The target is a bacterial ABM domain-containing protein.

Target sequence: MVDNCVSIHPYFVIKPGCSDQFREVCKKFISKTSSEQGCLYYGFSFAGHQAFCREGYVDADAALLHLDNVGVVIQEALQYAEIERLEIHGNADQLDILKEKVAALNPVLFTLEQGFRH

Starting minibinder: GKLIRKLKKLVKKVKSGSLKPVVAYVQLSRMEKEIETEEEREEYERVKEFFQELIEEEDERRKQ

Predicted starting complex, target first:
């Protein structure tokens, strides 16, 4: 397998009354992320009070740089939402690079064993 | 107590460079519900401010 993509799967629960504010924060996430050369796709999906960010990076290093790039936006987002669940998917080598650095986020790590990406 | 020890451990990891400030901030936000005493509230708020400053400093450096 030669796919080094790392995808991050944050599941947000928007706080009562904070739907508009959270959506404004999503615009800031998109603005900061749009310049990241290592970002493959990035967007927010909504289901009622739940939100999800569909995001992927060329490798673990790109995913870590993203966290640095959007730190102030994450800080703002947590005023309006909680992260209910976090998953990180990638091949074993890529997950080894990032797992200690993100362990405090308590993510579920999914090891990519089969598949492709162009 | 227990929360104070968790907070000190979190700060140590950030200061040593083994944990990114933004990651620590997310973990910290989940600990707010564990606050039971005024001492714990004061320490929580000091740690929160410390991480916020680090995150903001990183953001400013990335703009340059």
């Amino acid at each position: 397998m030669v796919d080094n993509c790392v995808s991050i799967h944050p599941y947000f629960v928007i706080k009562p009354g904070c739907s508009d504010q959270f959506r404004e924060v999503c615009k800031k996430f998109i603005s900061k992320t749009s310049s990241e050369q290592g970002c493959l796709y990035y967007g927010f999906s909504f289901a009622g009070h739940q939100a999800f960010c569909r995001e992927g990076y060329v490798d673990a290093d790109a995913a870590l740089l993203h966290l640095d790039n959007v730190g102030v936006v994450i800080q703002e987002a947590l005023q309006y939402a909680e992260i209910e669940r976090l998953e990180i998917h990638g091949n074993a080598d890529q997950l080894d690079i990032l797992k200690e650095k993100v362990a405090a986020l308590n993510p579920v790590l999914f090891t990519l064993e089969q598949g492709f990406r162009h | 107590g227990k929360l104070i020890r968790k907070l000190k451990k979190l700060v140590k990891k950030v200061k040593s460079g083994s944990l990114k400030p933004v990651v620590a901030y997310v973990q910290l936000s989940r600990m707010e519900k564990e606050i039971e005493t005024e001492e714990e509230r004061e320490e929580y708020e000091r740690v929160k401010e410390f991480f916020q400053e680090l995150i903001e400093e990183e953001d400013e450096r990335r703009k340059q």

Every structure here, and every gain, loss or tie in binding, was computed rather than measured.

With V22L+Q52M+R62T, the binder ended up binding far worse than the starting design in the prediction. Originally, V22 in its second helix sat against target L67, G71 and I74, while in its third helix Q52 met target Q75 and R62 met D68 and N69. The mutant could not be placed reliably on the target, so no particular edit or contact could take the blame.

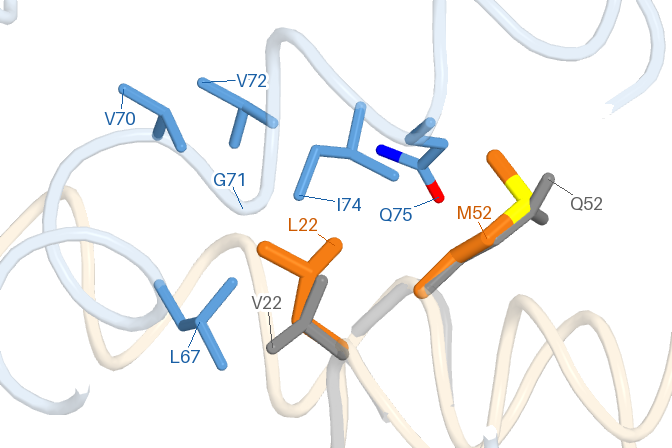
V22L and Q52M overlaid on the earlier pose near target L67, G71, I74 and Q75, with old side chains gray, new ones orange and target residues blue. Here and below, any dashes link polar atoms that lie close in one sampled model; the text follows the consensus of the predictions, so the two can differ.

What was modeled next was V22K+Q27D+R62N, and it appeared to impair binding severely. Binder Q27 had rested on target A104, and V22 on a nonpolar patch. Burying a lysine there would plausibly be costly, but with three edits and no dependable bound structure, that remained a guess.

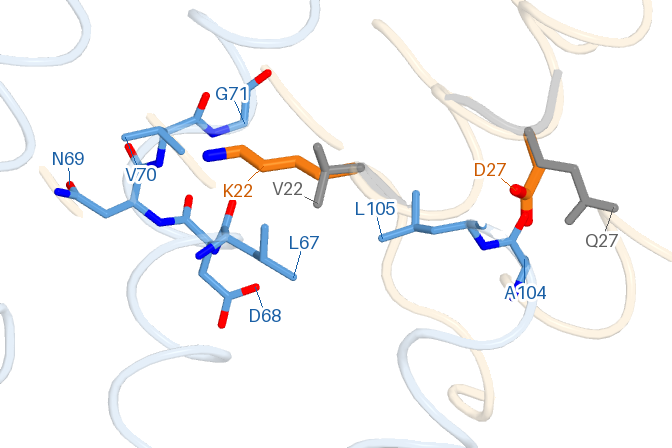
V22K and Q27D overlaid on the earlier pose near target L67, G71, A104 and L105.

The V26Y mutant was a weaker predicted binder than the incumbent, still the starting design. The valine, in the second helix, had leaned on target L105. No trustworthy placement emerged with tyrosine, whose large ring may have been too much for the space.

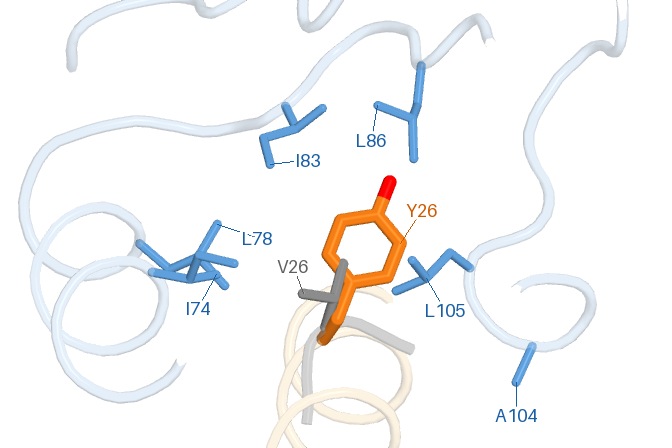
V26Y with target I74, L78, I83 and L105.

As for R62P, predicted binding ended up worse. The arginine had lain against target D68 and N69, and the mutant's position on the target was uncertain. Proline lacks the backbone NH that a helix uses for hydrogen bonding, so it may have disturbed the end of the binder's third helix.

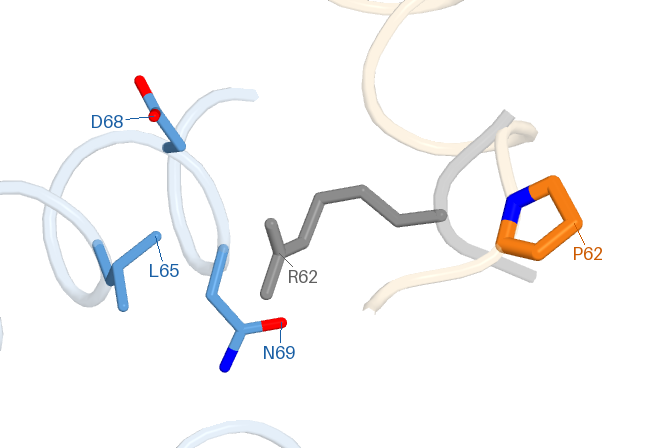
R62P beside target L65, D68 and N69.

Modeling V23I suggested that it enhanced binding. In the second helix, isoleucine kept the valine's contacts with target V102, A104 and L105 and also reached L67. The extra carbon probably filled hydrophobic space while preserving the branched shape. This mutant became the incumbent.

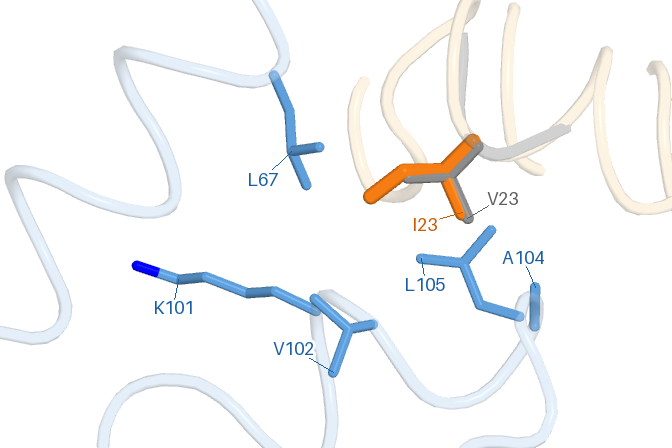
V23I among target L67, V102, A104 and L105.

The L19H+R30M+R62A mutant was predicted to be a much weaker binder than the incumbent. In the binder's loop, H19 met target A104 as leucine had. Binder R30, however, had hydrogen-bonded to the backbone of target I83 and L105, and methionine, whose side chain has no donor, only grazed L105. Binder A62 made no lasting contact, and I23 lost target A104. The missing hydrogen bonds were a likely cost, though not an isolated one.

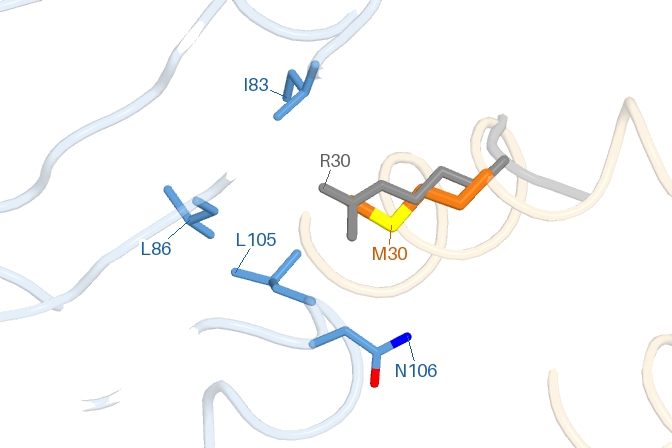
R30M near target I83, L86, L105 and N106.

With R30K+Q52F+E56V, the binder ended up with worse computed binding. K30 kept the positive charge but only brushed target I83 and L105, suggesting that charge alone could not replace arginine's reach and hydrogen-bonding geometry. Binder F52 still lay on target Q75, and V56 stayed marginal, skimming target V72 but no longer Q75. Either could also have contributed.

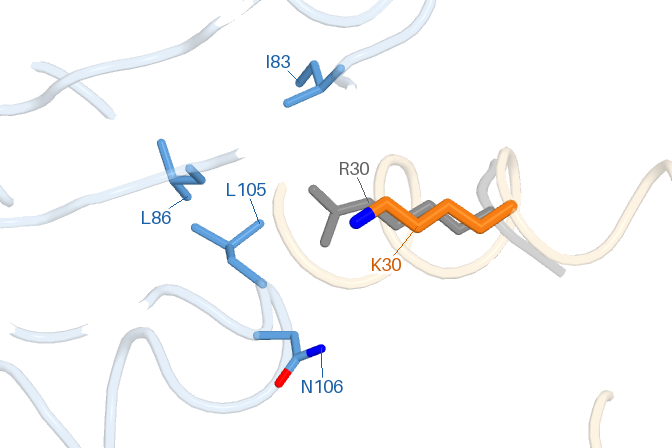
R30K near target I83, L86, L105 and N106.

The next mutant modeled was K12R+V26I+Q27A, and it appeared to improve binding. Binder I26 kept target L105 and added I74, while A27 sat on target A104 as glutamine had. Position 12, in the first helix, stayed off the interface, and binder I23 lost target A104. Fuller hydrophobic packing at 26 and alanine's preference for helices were both reasonable explanations. All three edits joined V23I in the incumbent.

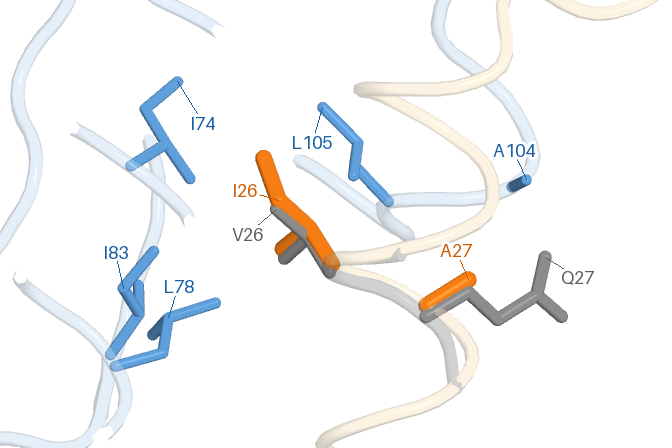
V26I and Q27A with target I74, L78, A104 and L105.

The I26V+E58S+D59G mutant came out weaker than the incumbent in predicted binding. Returning to valine gave up target I74. In the third helix, S58 removed a negative charge from beside target D68, which might have been expected to help, but G59 lost the aspartate's salt bridge to target K32 and its contact with V72. Those losses, perhaps with glycine loosening the helix, apparently outweighed any relief.

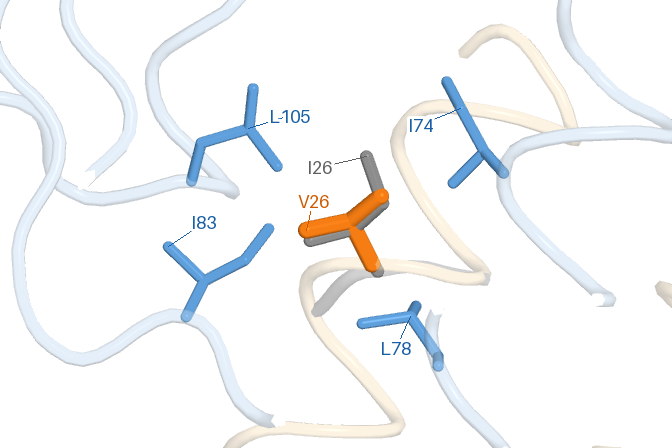
I26V with target I74, L78, I83 and L105.

As for V22E, the binder ended up binding worse in the model. Glutamate kept target G71, left L67 and I74, and lay against the negatively charged D68, while binder K20 lost its packing on that aspartate. Trading hydrophobic contact for charge repulsion was the likely problem.

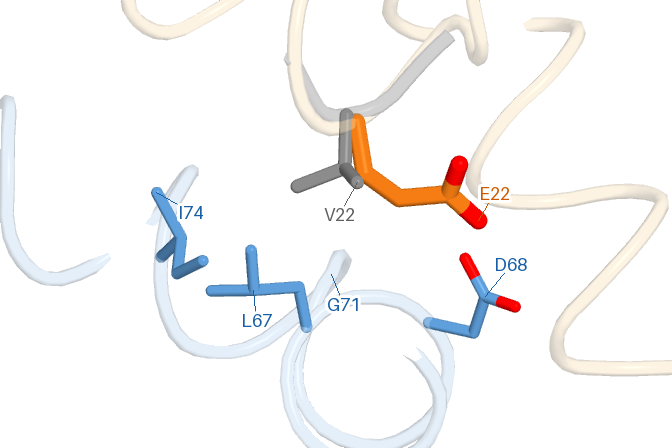
V22E with target L67, D68, G71 and I74.

When V22S+I55H+E56W was modeled, it appeared to weaken binding sharply. Binder S22 exchanged valine's packing for a hydrogen bond to the backbone of target L67. Binder I55 had covered target G71, V72 and Q75, whereas histidine lost V72 and hydrogen-bonded to Q75. W56 found no stable partner. Binder K20, I23 and Q52 also stopped packing against target D68, L67 and Q75, respectively. The new hydrogen bonds seemed poor payment for so much lost packing.

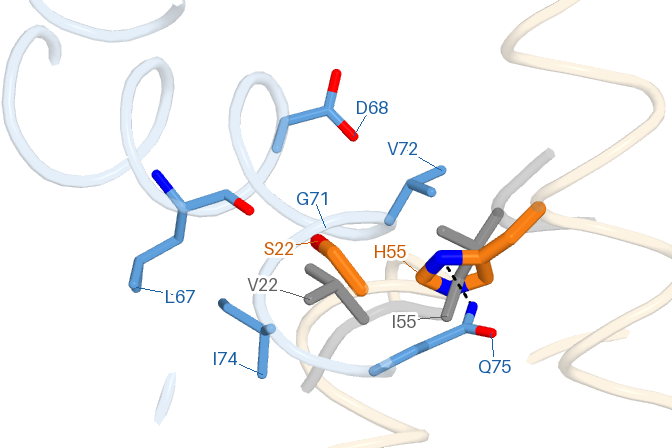
I55H and V22S with target L67, G71, V72 and Q75.

The K20Y+D59Y+R62T mutant was a far weaker predicted binder than the incumbent. The salt bridges from binder K20 to target D68 and from binder D59 to target K32 both disappeared. Y20 only skimmed target L64, Y59 retained target V72, and T62 fell out of steady contact. Aromatic bulk apparently could not stand in for charge pairing, although the individual costs were not separable.

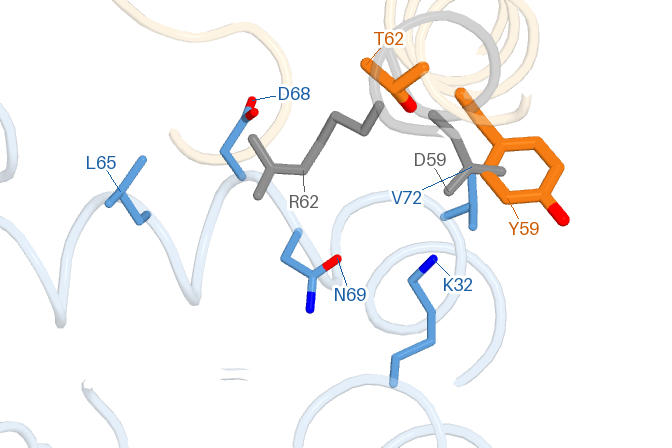
D59Y and R62T with target K32, D68, N69 and V72.

With E36R+I55V+E56D, predicted binding ended up about the same as before. Binder V55 covered target G71, V72 and Q75 just as isoleucine had, and D56 turned a glancing contact into a hydrogen bond with Q75. Loop position 36 remained off the interface, and binder V22 lost target I74. Small gains and losses may have canceled, and the incumbent stayed.

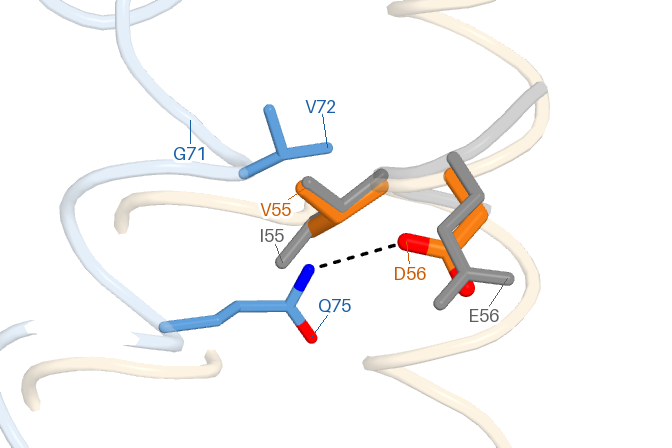
I55V and E56D with target G71, V72 and Q75.

What was modeled next was V22L alone, and it appeared to impair binding greatly. Leucine touched target L67, G71 and I74 just as valine had, although neighboring binder I23 lost L67. The contacts hardly explained so large a drop. One possibility was that the longer side chain held the binder away from the target helix around G71.

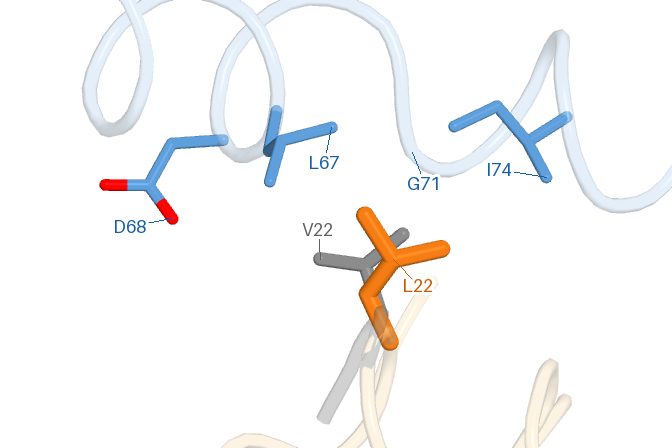
V22L with target L67, D68, G71 and I74.

The R62N mutant was essentially no different from the incumbent in predicted binding, and was not kept. Asparagine only brushed target D68, where arginine had lain against D68 and N69. Those contacts therefore seemed dispensable, which pointed to the backbone as the trouble with the earlier proline.

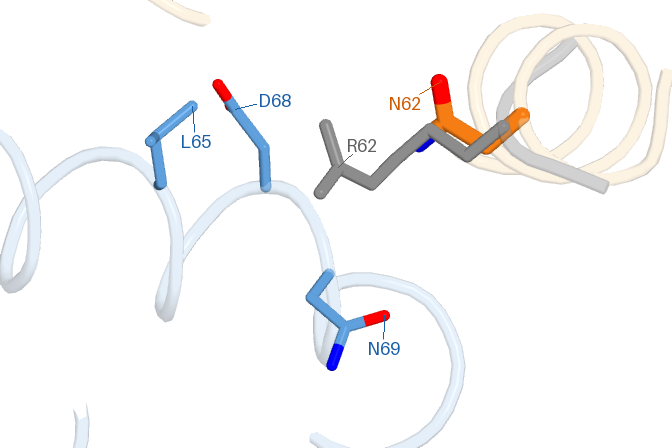
R62N beside target L65, D68 and N69.

As for E38P+I55V+E56D, the binder was computed to bind about as well as before, leaving the incumbent in place. Again V55 preserved isoleucine's contacts, D56 hydrogen-bonded to target Q75, and binder V22 lost target I74. Position 38 had no stable contact either way, and proline was perhaps tolerated because it sat near the start of the third helix.

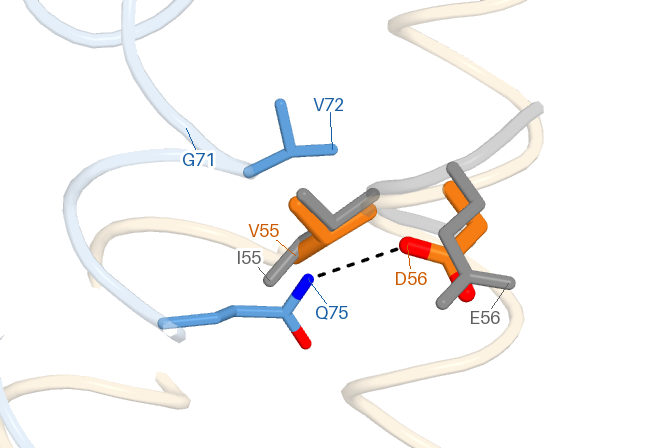
I55V and E56D beside target G71, V72 and Q75.

Modeling I23V+I26Q+Q52H indicated a large loss of binding. In the incumbent, I23 had met target L67 and L105, I26 had met I74 and L105, and Q52 had met Q75. The mutant gave no reliable complex to inspect. Shrinking one hydrophobic side chain and making another polar plausibly undermined the second helix's grip, with the histidine's role unknown.

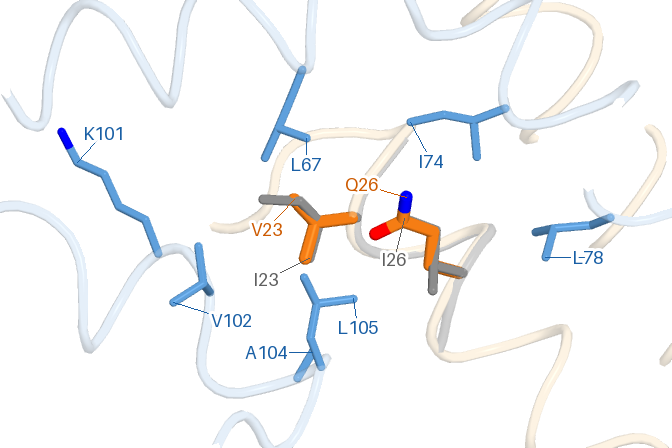
I26Q and I23V overlaid on the earlier pose near target L67, I74, V102 and L105.

The Y25F+Q52S+I55V mutant was a stronger predicted binder than the incumbent, and replaced it. Binder F25 stayed on target Q75 and L78 without the hydroxyl, and S52 hydrogen-bonded to Q75 where glutamine had simply rested against it. V55 kept isoleucine's contacts, while binder V22 lost target I74. Since I55V had appeared in two neutral mutants, the edits at 25 and 52 were the likelier contributors, but neither was tested alone.

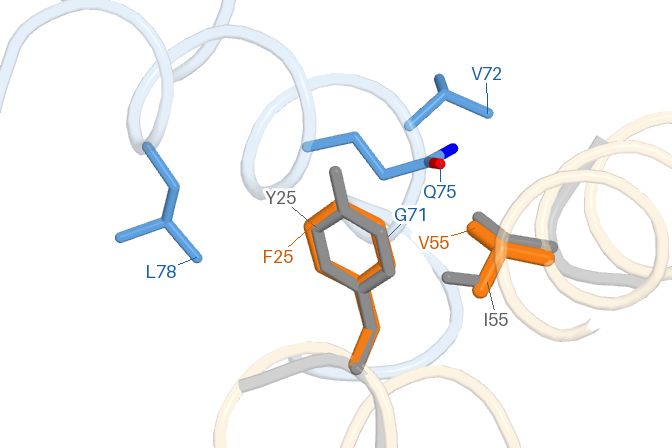
I55V and Y25F with target G71, V72, Q75 and L78.

That mutant was the best overall, carrying K12R+V23I+Y25F+V26I+Q27A+Q52S+I55V. It was predicted to bind far better than the starting design, with a confidently modeled interface.

Final sequence: GKLIRKLKKLVRKVKSGSLKPVIAFIALSRMEKEIETEEEREEYERVKEFFSELVEEEDERRKQ

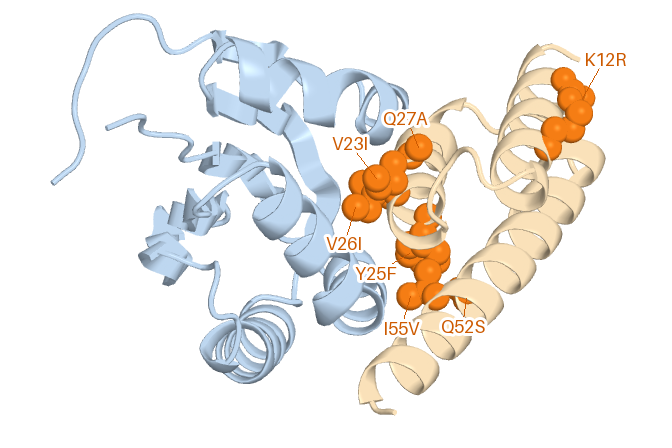
The whole final complex, with the target pale blue, the binder pale orange and side chains that differ from the start as orange spheres.

For this target, the predictions favored a closely fitted hydrophobic face on the binder's second helix. That meant valine at 22 against target L67 and G71, and isoleucines at 23 and 26 against the patch formed by target I74, V102 and L105. The best design flanked these with phenylalanine at 25 on target Q75 and L78, and alanine at 27 on target A104. On the third helix, either valine or isoleucine at 55 suited target G71, V72 and Q75, and serine at 52 offered Q75 a hydrogen bond.

Around that core, the predictions favored keeping binder R30 for the backbone of target I83 and L105, K20 for target D68, and D59 for target K32, though that evidence came from combined edits. Binder position 62 accepted asparagine. The things to avoid were leucine or a charged or polar residue at 22, tyrosine and probably glutamine at 26, proline at 62, and new hydrogen bonds bought at the expense of the hydrophobic core.